# Design review: an antibody Fv against a Modestobacter DUF1905 protein

The target was a DUF1905 domain-containing protein from an unclassified Modestobacter, possibly a single domain of it. The site spanned several strands and neighbouring loops, mixing hydrophobic and charged side chains.

Target sequence: MTTTSQPVDAAFSCVIAKDGAFPTYLELPGSAEVLGTRRAVRVAGTLDGHPFAATLMPSGRGPHWLPLKKALCAQIGKSEAGAPVQVHLAERAG

Starting Fv: VH: EVQLVESGGGLVQPGGSLRLSCAASEFIFDDIPESWVRQAPGKGLEWVSVILDEDDIHYADSVKGRFTISRDSSKNTLYLQMNSLRAEDTAVYYCARSEGPIALAYWGQGTLVTVSS VL: DIQMTQPPSPLFASVGDRVTITCRASQSIGNYLAWYQQKPGKAPKLLIYKASTLQSGVPSRFSGSGSETEFTLTISSLQPDDFATYYCQQWKTVPLTFGQGTKVEIK

The two are predicted to dock like this:
């Protein structure tokens, strides 16, 4: 979060998903309404209490997807589809 | 909308090198999978390469060892370095990117690479 | 590698026809299949992802069905704008292979 950040206080209970060749990700139900957009959004917060920053991906007409790259999986100690992850978004760009 | 613009195509001799660029208009690349797809004149689409993550990069067998995909998040730009070019590499090269786990949702206009003596 | 096979081109049709284009995978890809439309001199355009989900902005006359190894793109009533080449692509696993394309031509 570098240029202009806005506070967000949104929590999501997610499970790890894997779709074909794409990396693992978390679907954030209701994120478009919380963030006021379906476009990509740079965010920061925590995953199971561990700090992170990432760009939330659009999913067409659905909620945003948080790519759960290998480094983030290592930080939270989880990588398998179906594993629960608690997401808290604290800040967003824009 | 996201707009992707390829550049760097042109005429090159066999054995030569060329670097393609793909500039994006709106967002940071480092979290979004990005691909190169090519189309030889009068032929179908051929997947060339994808960067899924900085350490999760894949190539078609036909280009492995000769082409290198990379990106620079600070410039919002995807690259394809093409070395040891062959006549068979002649094609329009498209950059493309996903929107979430949607397949290739955004495409550039393409840049023509011609490999000929 | 997963090979994607489409029927031989061209496919001849008239405005108003129901058009079906098939795509077969050499091994199961679940529903990880996309359909693209391409017109001459233009970049491909995503129509369908996850076998049956319509991309935003794509007319409702397009639909997709199938799973595993057999997939179908259907145009319920062909319009003049729909004369184009259609490609399937699997994205279950790398390499992310395309079918060879099916060109839909007038008559």
């Amino acid at each position: 979060m570098t240029t202009t950040s806005q506070p967000v206080d949104a929590a999501f209970s997610c499970v790890i998903a894997k779709d074909g060749a794409f990396p693992t990700y978390l679907e954030l139900p209701g994120s478009a309404e919380v963030l006021g957009t379906r476009r990509a959004v740079r965010v920061a917060g925590t995953l199971d209490g561990h700090p992170f920053a990432a760009t939330l991906m659009p999913s067409g007409r659905g909620p945003h997807w948080l790519p759960l790259k290998k480094a983030l999986c290592a930080q939270i100690g989880k990588s398998e589809a179906g594993a629960p992850v608690q997401v808290h978004l604290a800040e967003r760009a824009g | 909308e996201v707009q992707l613009v390829e550049s760097g195509g042109g005429l090159v001799q066999p054995g030569g090198s060329l670097r393609l660029s793909c500039a994006a208009s709106e967002f940071i690349f480092d979290d979004i999978p990005e691909s190169w797809v090519r189309q030889a004149p009068g032929k179908g689409l051929e997947w060339v390469s994808v960067i899924l993550d900085e350490d999760d990069i894949h190539y078609a067998d036909s280009v492995k060892g000769r082409f290198t995909i990379s990106r620079d998040s600070s410039k919002n730009t995807l690259y394809l370095q093409m070395n040891s070019l062959r006549a068979e590499d002649t094609a329009v090269y498209y950059c493309a990117r996903s929107e979430g786990p949607i397949a290739l949702a955004y495409w550039g206009q393409g840049t023509l690479v011609t490999v000929s003596s | 590698d997963i090979q994607m096979t489409q029927p031989p081109s061209p496919l001849f049709a008239s405005v108003g026809d129901r058009v079906t284009i098939t795509c077969r995978a050499s091994q199961s890809i679940g529903n990880y299949l996309a359909w693209y439309q391409q017109k001459p001199g233009k970049a491909p355009k995503l129509l369908i992802y996850k076998a049956s989900t319509l991309q935003s902005g794509v007319p409702s006359r397009f639909s997709g069905s199938g799973s595993e190894t057999e997939f179908t793109l259907t145009i319920s009533s062909l319009q003049p704008d729909d004369f184009a080449t259609y490609y399937c692509q699997q994205w279950k696993t790398v390499p992310l292979t395309f079918g060879q394309g099916t060109k839909v031509e007038i008559k």

Binder residues carry VH or VL here, and unprefixed residues belong to the target. Numbering is sequential along each chain and follows no antibody scheme.

Initially, CDR-H1 faced T55 and the basic R42 and K69, CDR-H3 lay against F22, P58 and W65, and VL met the loop from D19 to F22. All structures and outcomes were computed, and none was measured.

## VH S98G

This change loosened the binder's predicted hold on the target. The CDR-H3 serine had rested against F22, whereas glycine made no lasting contact. Losing that support, or making the loop more flexible, may explain the decline.

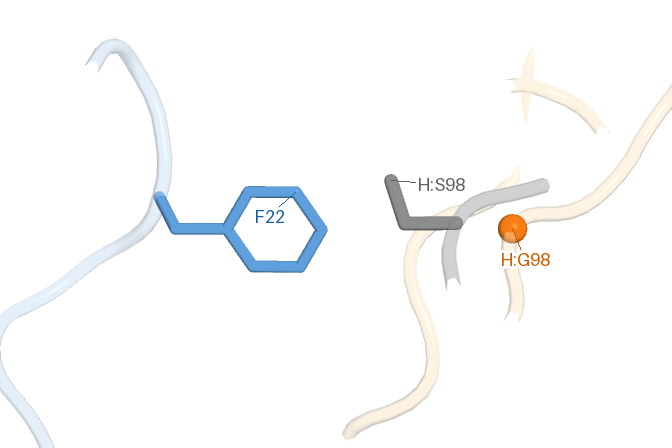
VH S98G beside target F22, with the old side chain gray, the new one orange and target residues blue. Here and below, any dashes link polar atoms that lie close in one sampled model; the text follows the consensus of the predictions, so the two can differ.

## VL Y49H

With VL Y49H, the binder was predicted to be on par with the running best. The framework tyrosine had only grazed S59, and histidine found no steady partner. VL Y32 also lost its hydrogen bond to D19, at no evident cost. The change was not kept.

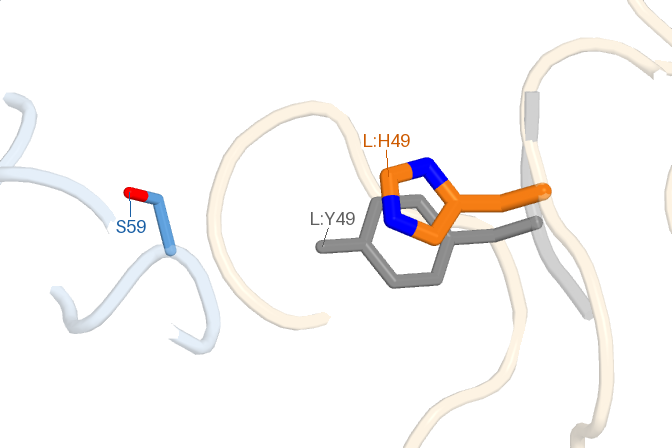
VL Y49H near target S59.

## VH D31E

The computed verdict on this mutant was an equivalent binder. In CDR-H1, the longer glutamate preserved aspartate's salt bridge to R42 and hydrogen bond to the T55 backbone, but gave up the salt bridge to K69 and packing against A54 and T55. VH D53 paired with K69 instead, perhaps compensating. The starting design remained the running best.

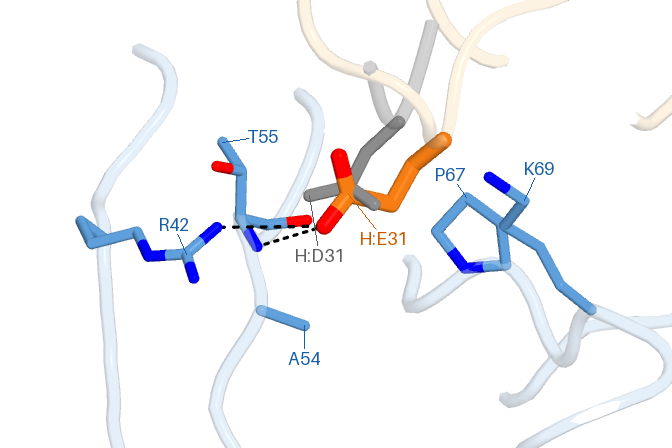
VH D31E among target R42, A54, T55, P67 and K69.

## VH P101E

For predicted complex formation, this change was a loss. The CDR-H3 proline had lain against F22 and W65, while glutamate touched only S59. A flexible, charged side chain was probably a poor substitute for a nonpolar ring beside those aromatics.

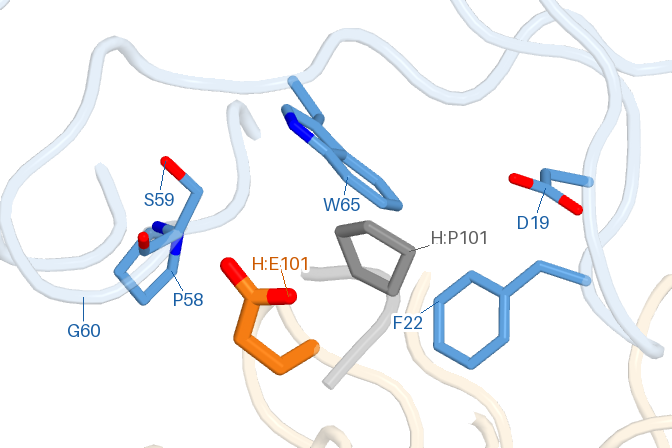
VH P101E with target F22, S59 and W65.

## VH S98V

Against the running best, this mutant won on predicted affinity. Valine kept serine's contact with F22, and the loop rearranged: VH I102 reached D19 and F22, while VH P101 left F22 and W65 for S59. The progression from glycine through serine to valine suggested that modest nonpolar bulk suited this position. The change was carried forward.

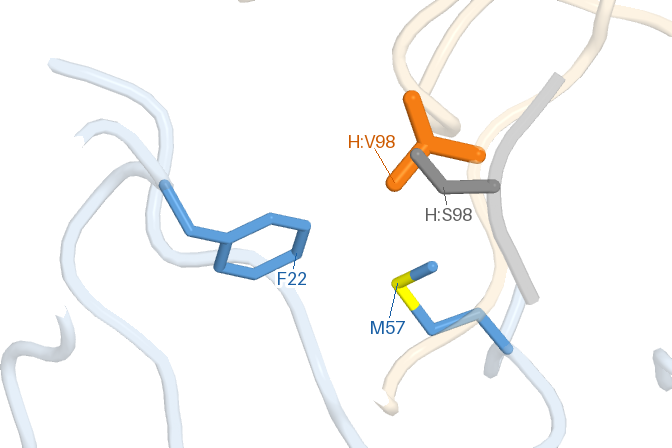
VH S98V with target F22 and M57.

## VH I102F

The modelled hold became looser with this change. Isoleucine had touched D19, F22 and W65. Phenylalanine lost W65, which VH P101 picked up, so the flat ring may have fitted this part of CDR-H3 less well than a branched chain.

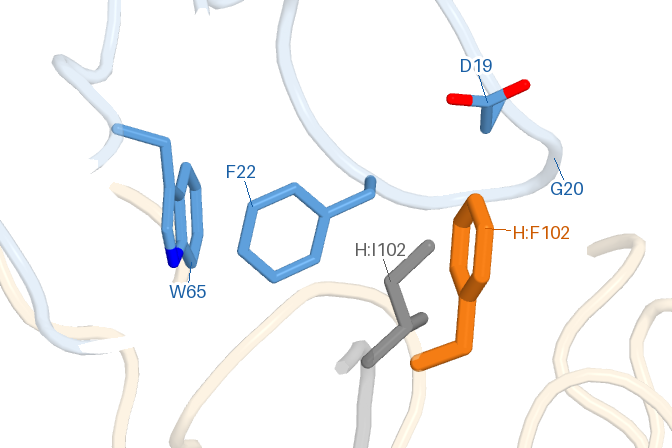
VH I102F among target D19, G20, F22 and W65.

## VH D30N, VH E99L, VH G100P and VL V94L

Together, these changes gave a better predicted binder, which became the running best. The pose shifted. VH L99 lay against M57 and W65, where glutamate had touched P58. VH P100 traded glycine's backbone hydrogen bond with P58 for packing against P23, Y25 and P67.

VH N30 gave up the R42 salt bridge but kept its backbone hydrogen bond to K69, and VL L94 settled against A21, which valine had merely brushed. Broader hydrophobic contact plausibly outweighed the lost polar bonds, but no single change could be credited.

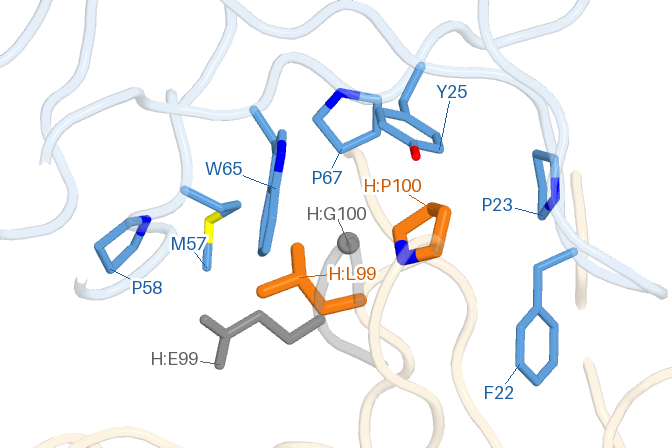
VH G100P and VH E99L with target P23, Y25, M57, W65 and P67, the old binder laid onto the new pose.

## VH I102Y

This mutant was judged an impaired binder in the prediction. Tyrosine retained the W65 contact and added a hydrogen bond to the S59 backbone, but VH I32 lost touch with P67. As with phenylalanine, an aromatic ring seemed harder to accommodate than isoleucine.

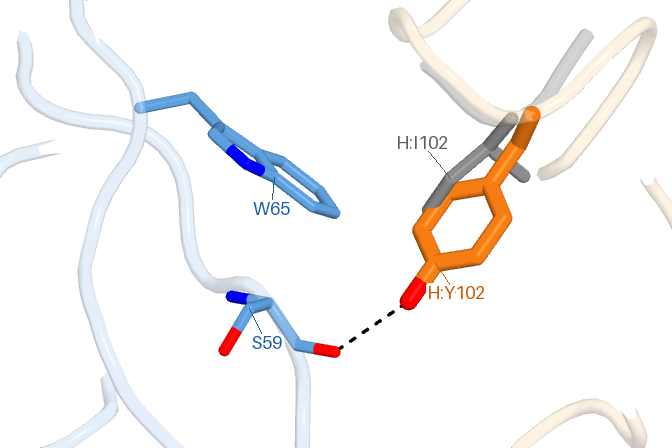
VH I102Y beside target S59 and W65.

## VL Y32F

This change made no appreciable difference to modelled complex formation. Either ring in CDR-L1 lay against D19 and G20, suggesting that the hydroxyl contributed little in this pose. Tyrosine was retained.

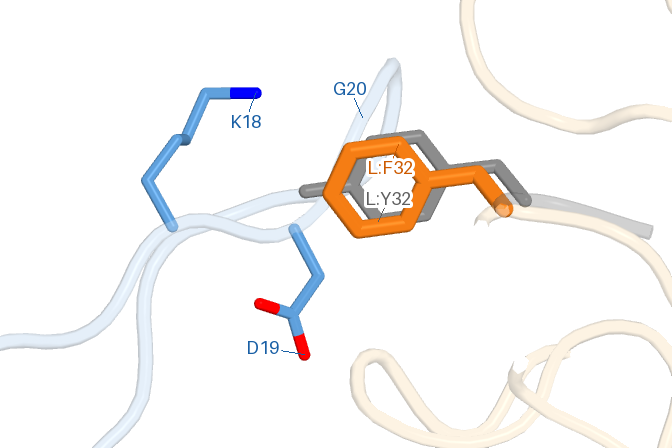
VL Y32F with target K18, D19 and G20.

## VH D31N

On predicted affinity, this mutant beat the running best. Asparagine surrendered the R42 salt bridge but kept the A54 contact and the hydrogen bond to the T55 backbone. It added a hydrogen bond to the P67 backbone and contact with K69, while VH F29 settled against R42, A53 and A54.

Unlike a carboxylate, an amide can donate hydrogen bonds as well as accept them, which probably suited the exposed target backbone. The change was carried forward.

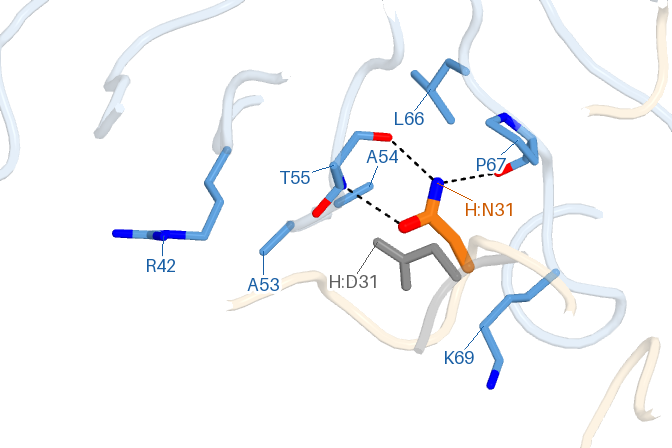
VH D31N among target R42, A54, T55, P67 and K69.

## VH P100W

This change left the predicted hold far looser. Proline had nestled among F22, P23, Y25 and P67, whereas tryptophan reached only Y25 and W65. CDR-H1 suffered too, as VH I28 lost T55 and VH F29 lost R42 and A53. The large indole apparently disturbed the fit well beyond its own loop.

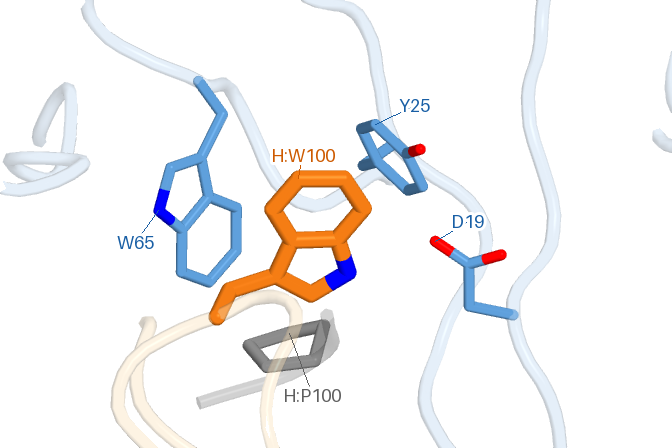
VH P100W with target D19, Y25 and W65, the old binder laid onto the new pose.

## VH F27E

With VH F27E, the binder was expected to be poorer than the running best. Phenylalanine had leaned against R42, but glutamate made no stable contact despite its complementary charge. VH F29 also lost R42, A53 and A54, suggesting that the replaced ring had helped organize CDR-H1.

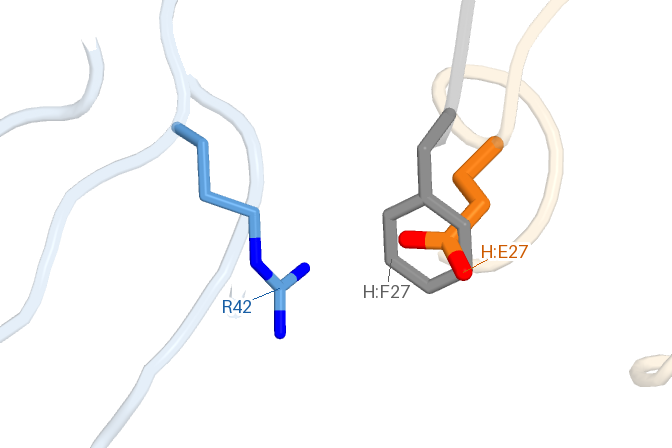
VH F27E beside target R42.

## VH F29Y, VH N31D, VH E54A and VL K92N

The computed verdict on this combination was a severely impaired binder. VH Y29 lost phenylalanine's contacts with R42, A53, A54 and T55. VH D31 touched only K69, without asparagine's bonds to the target backbone, and VH A54 removed a CDR-H2 salt bridge to K69. VL N92 preserved the backbone hydrogen bond with A21.

The earlier single change at VH 31 implicated the return to aspartate, though each change's share remained unresolved.

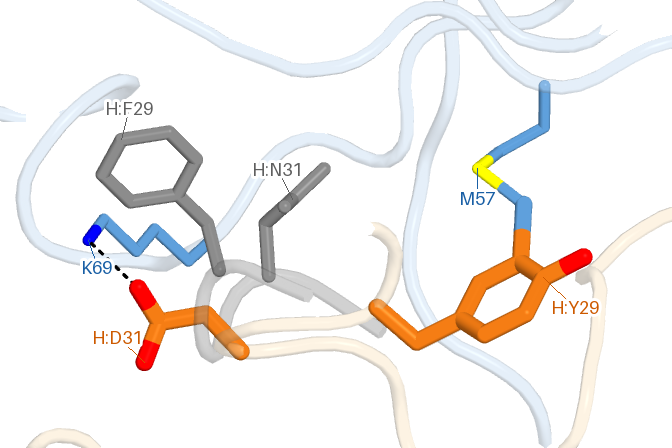
VH F29Y and VH N31D with target M57 and K69, the old binder laid onto the new pose.

## VH N31I

The modelled hold was much looser after this change. Isoleucine kept contact with K69 but lost A54 and the hydrogen bonds to the T55 and P67 backbones. VH N30 took up contacts with A54 and T55 without rescuing the design. This supported the inference that VH 31 needed a side chain able to hydrogen-bond.

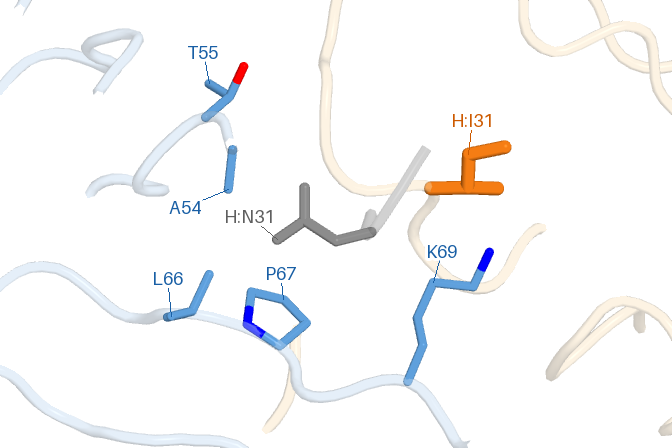
VH N31I among target A54, T55, P67 and K69.

## VH P100M

For predicted complex formation, this change was a large loss. Methionine left proline's partners F22, P23, Y25 and P67 for S59 and W65, and VH F29 lost R42, A53 and A54. Taken with tryptophan, this suggested that proline's compact shape and constrained backbone mattered more than hydrophobicity alone.

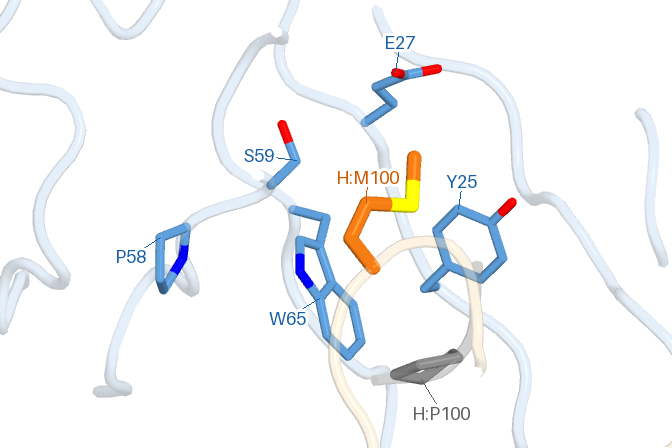
VH P100M with target Y25, S59 and W65, the old binder laid onto the new pose.

## VL Y49W

This mutant roughly tied with the running best on predicted affinity and was not kept. Tyrosine had skimmed R61 and W65, while tryptophan made fuller contact with W65. The contacts did not explain why this brought no benefit.

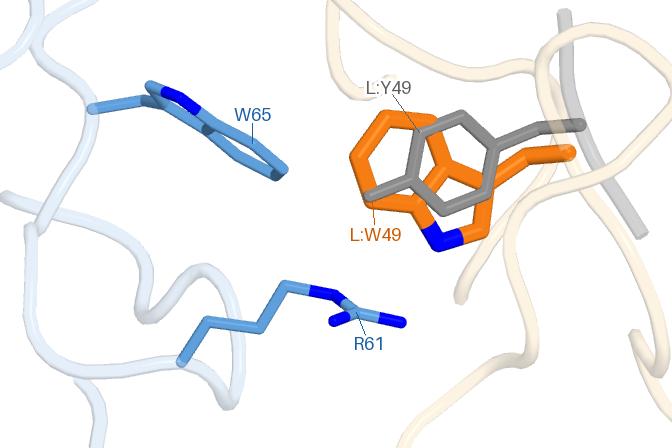
VL Y49W beside target R61 and W65.

## The final design and what the target favored

The overall best carried VH D30N, D31N, S98V, E99L and G100P, plus VL V94L. It was predicted to bind far better than the start, with a confidently modelled interface.

Final Fv: VH: EVQLVESGGGLVQPGGSLRLSCAASEFIFNNIPESWVRQAPGKGLEWVSVILDEDDIHYADSVKGRFTISRDSSKNTLYLQMNSLRAEDTAVYYCARVLPPIALAYWGQGTLVTVSS VL: DIQMTQPPSPLFASVGDRVTITCRASQSIGNYLAWYQQKPGKAPKLLIYKASTLQSGVPSRFSGSGSETEFTLTISSLQPDDFATYYCQQWKTLPLTFGQGTKVEIK

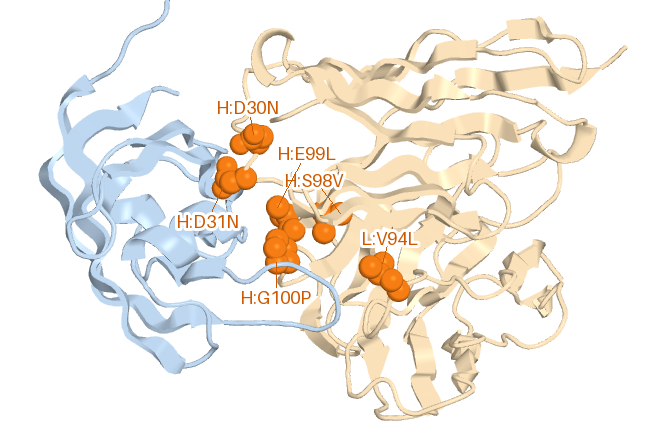
The whole final complex, with the target pale blue, the binder pale orange and side chains that differ from the start as orange spheres.

The predictions favored a nonpolar CDR-H3 over F22, P23, Y25, M57, W65 and P67. That meant valine at VH 98, isoleucine at VH 102 and especially proline at VH 100. Proline also outperformed glutamate at VH 101, while leucine at VH 99 was tested only in combination.

In CDR-H1, they favored asparagine at VH 31, bonding to the T55 and P67 backbones, and phenylalanine beside R42 at VH 27 and probably VH 29. Acidic VH D53, E54 and D56 complemented K69 and K70, although none was tested alone. VL covered the loop from D19 to F22, and VL 32 and VL 49 tolerated the ring swaps tried.

The predictions argued against glycine at VH 98, large side chains at VH 100, aromatics at VH 102, isoleucine at VH 31 and glutamate at VH 27 or VH 101. Near R42, they rewarded close packing and hydrogen bonds to the target backbone over simply supplying an opposite charge.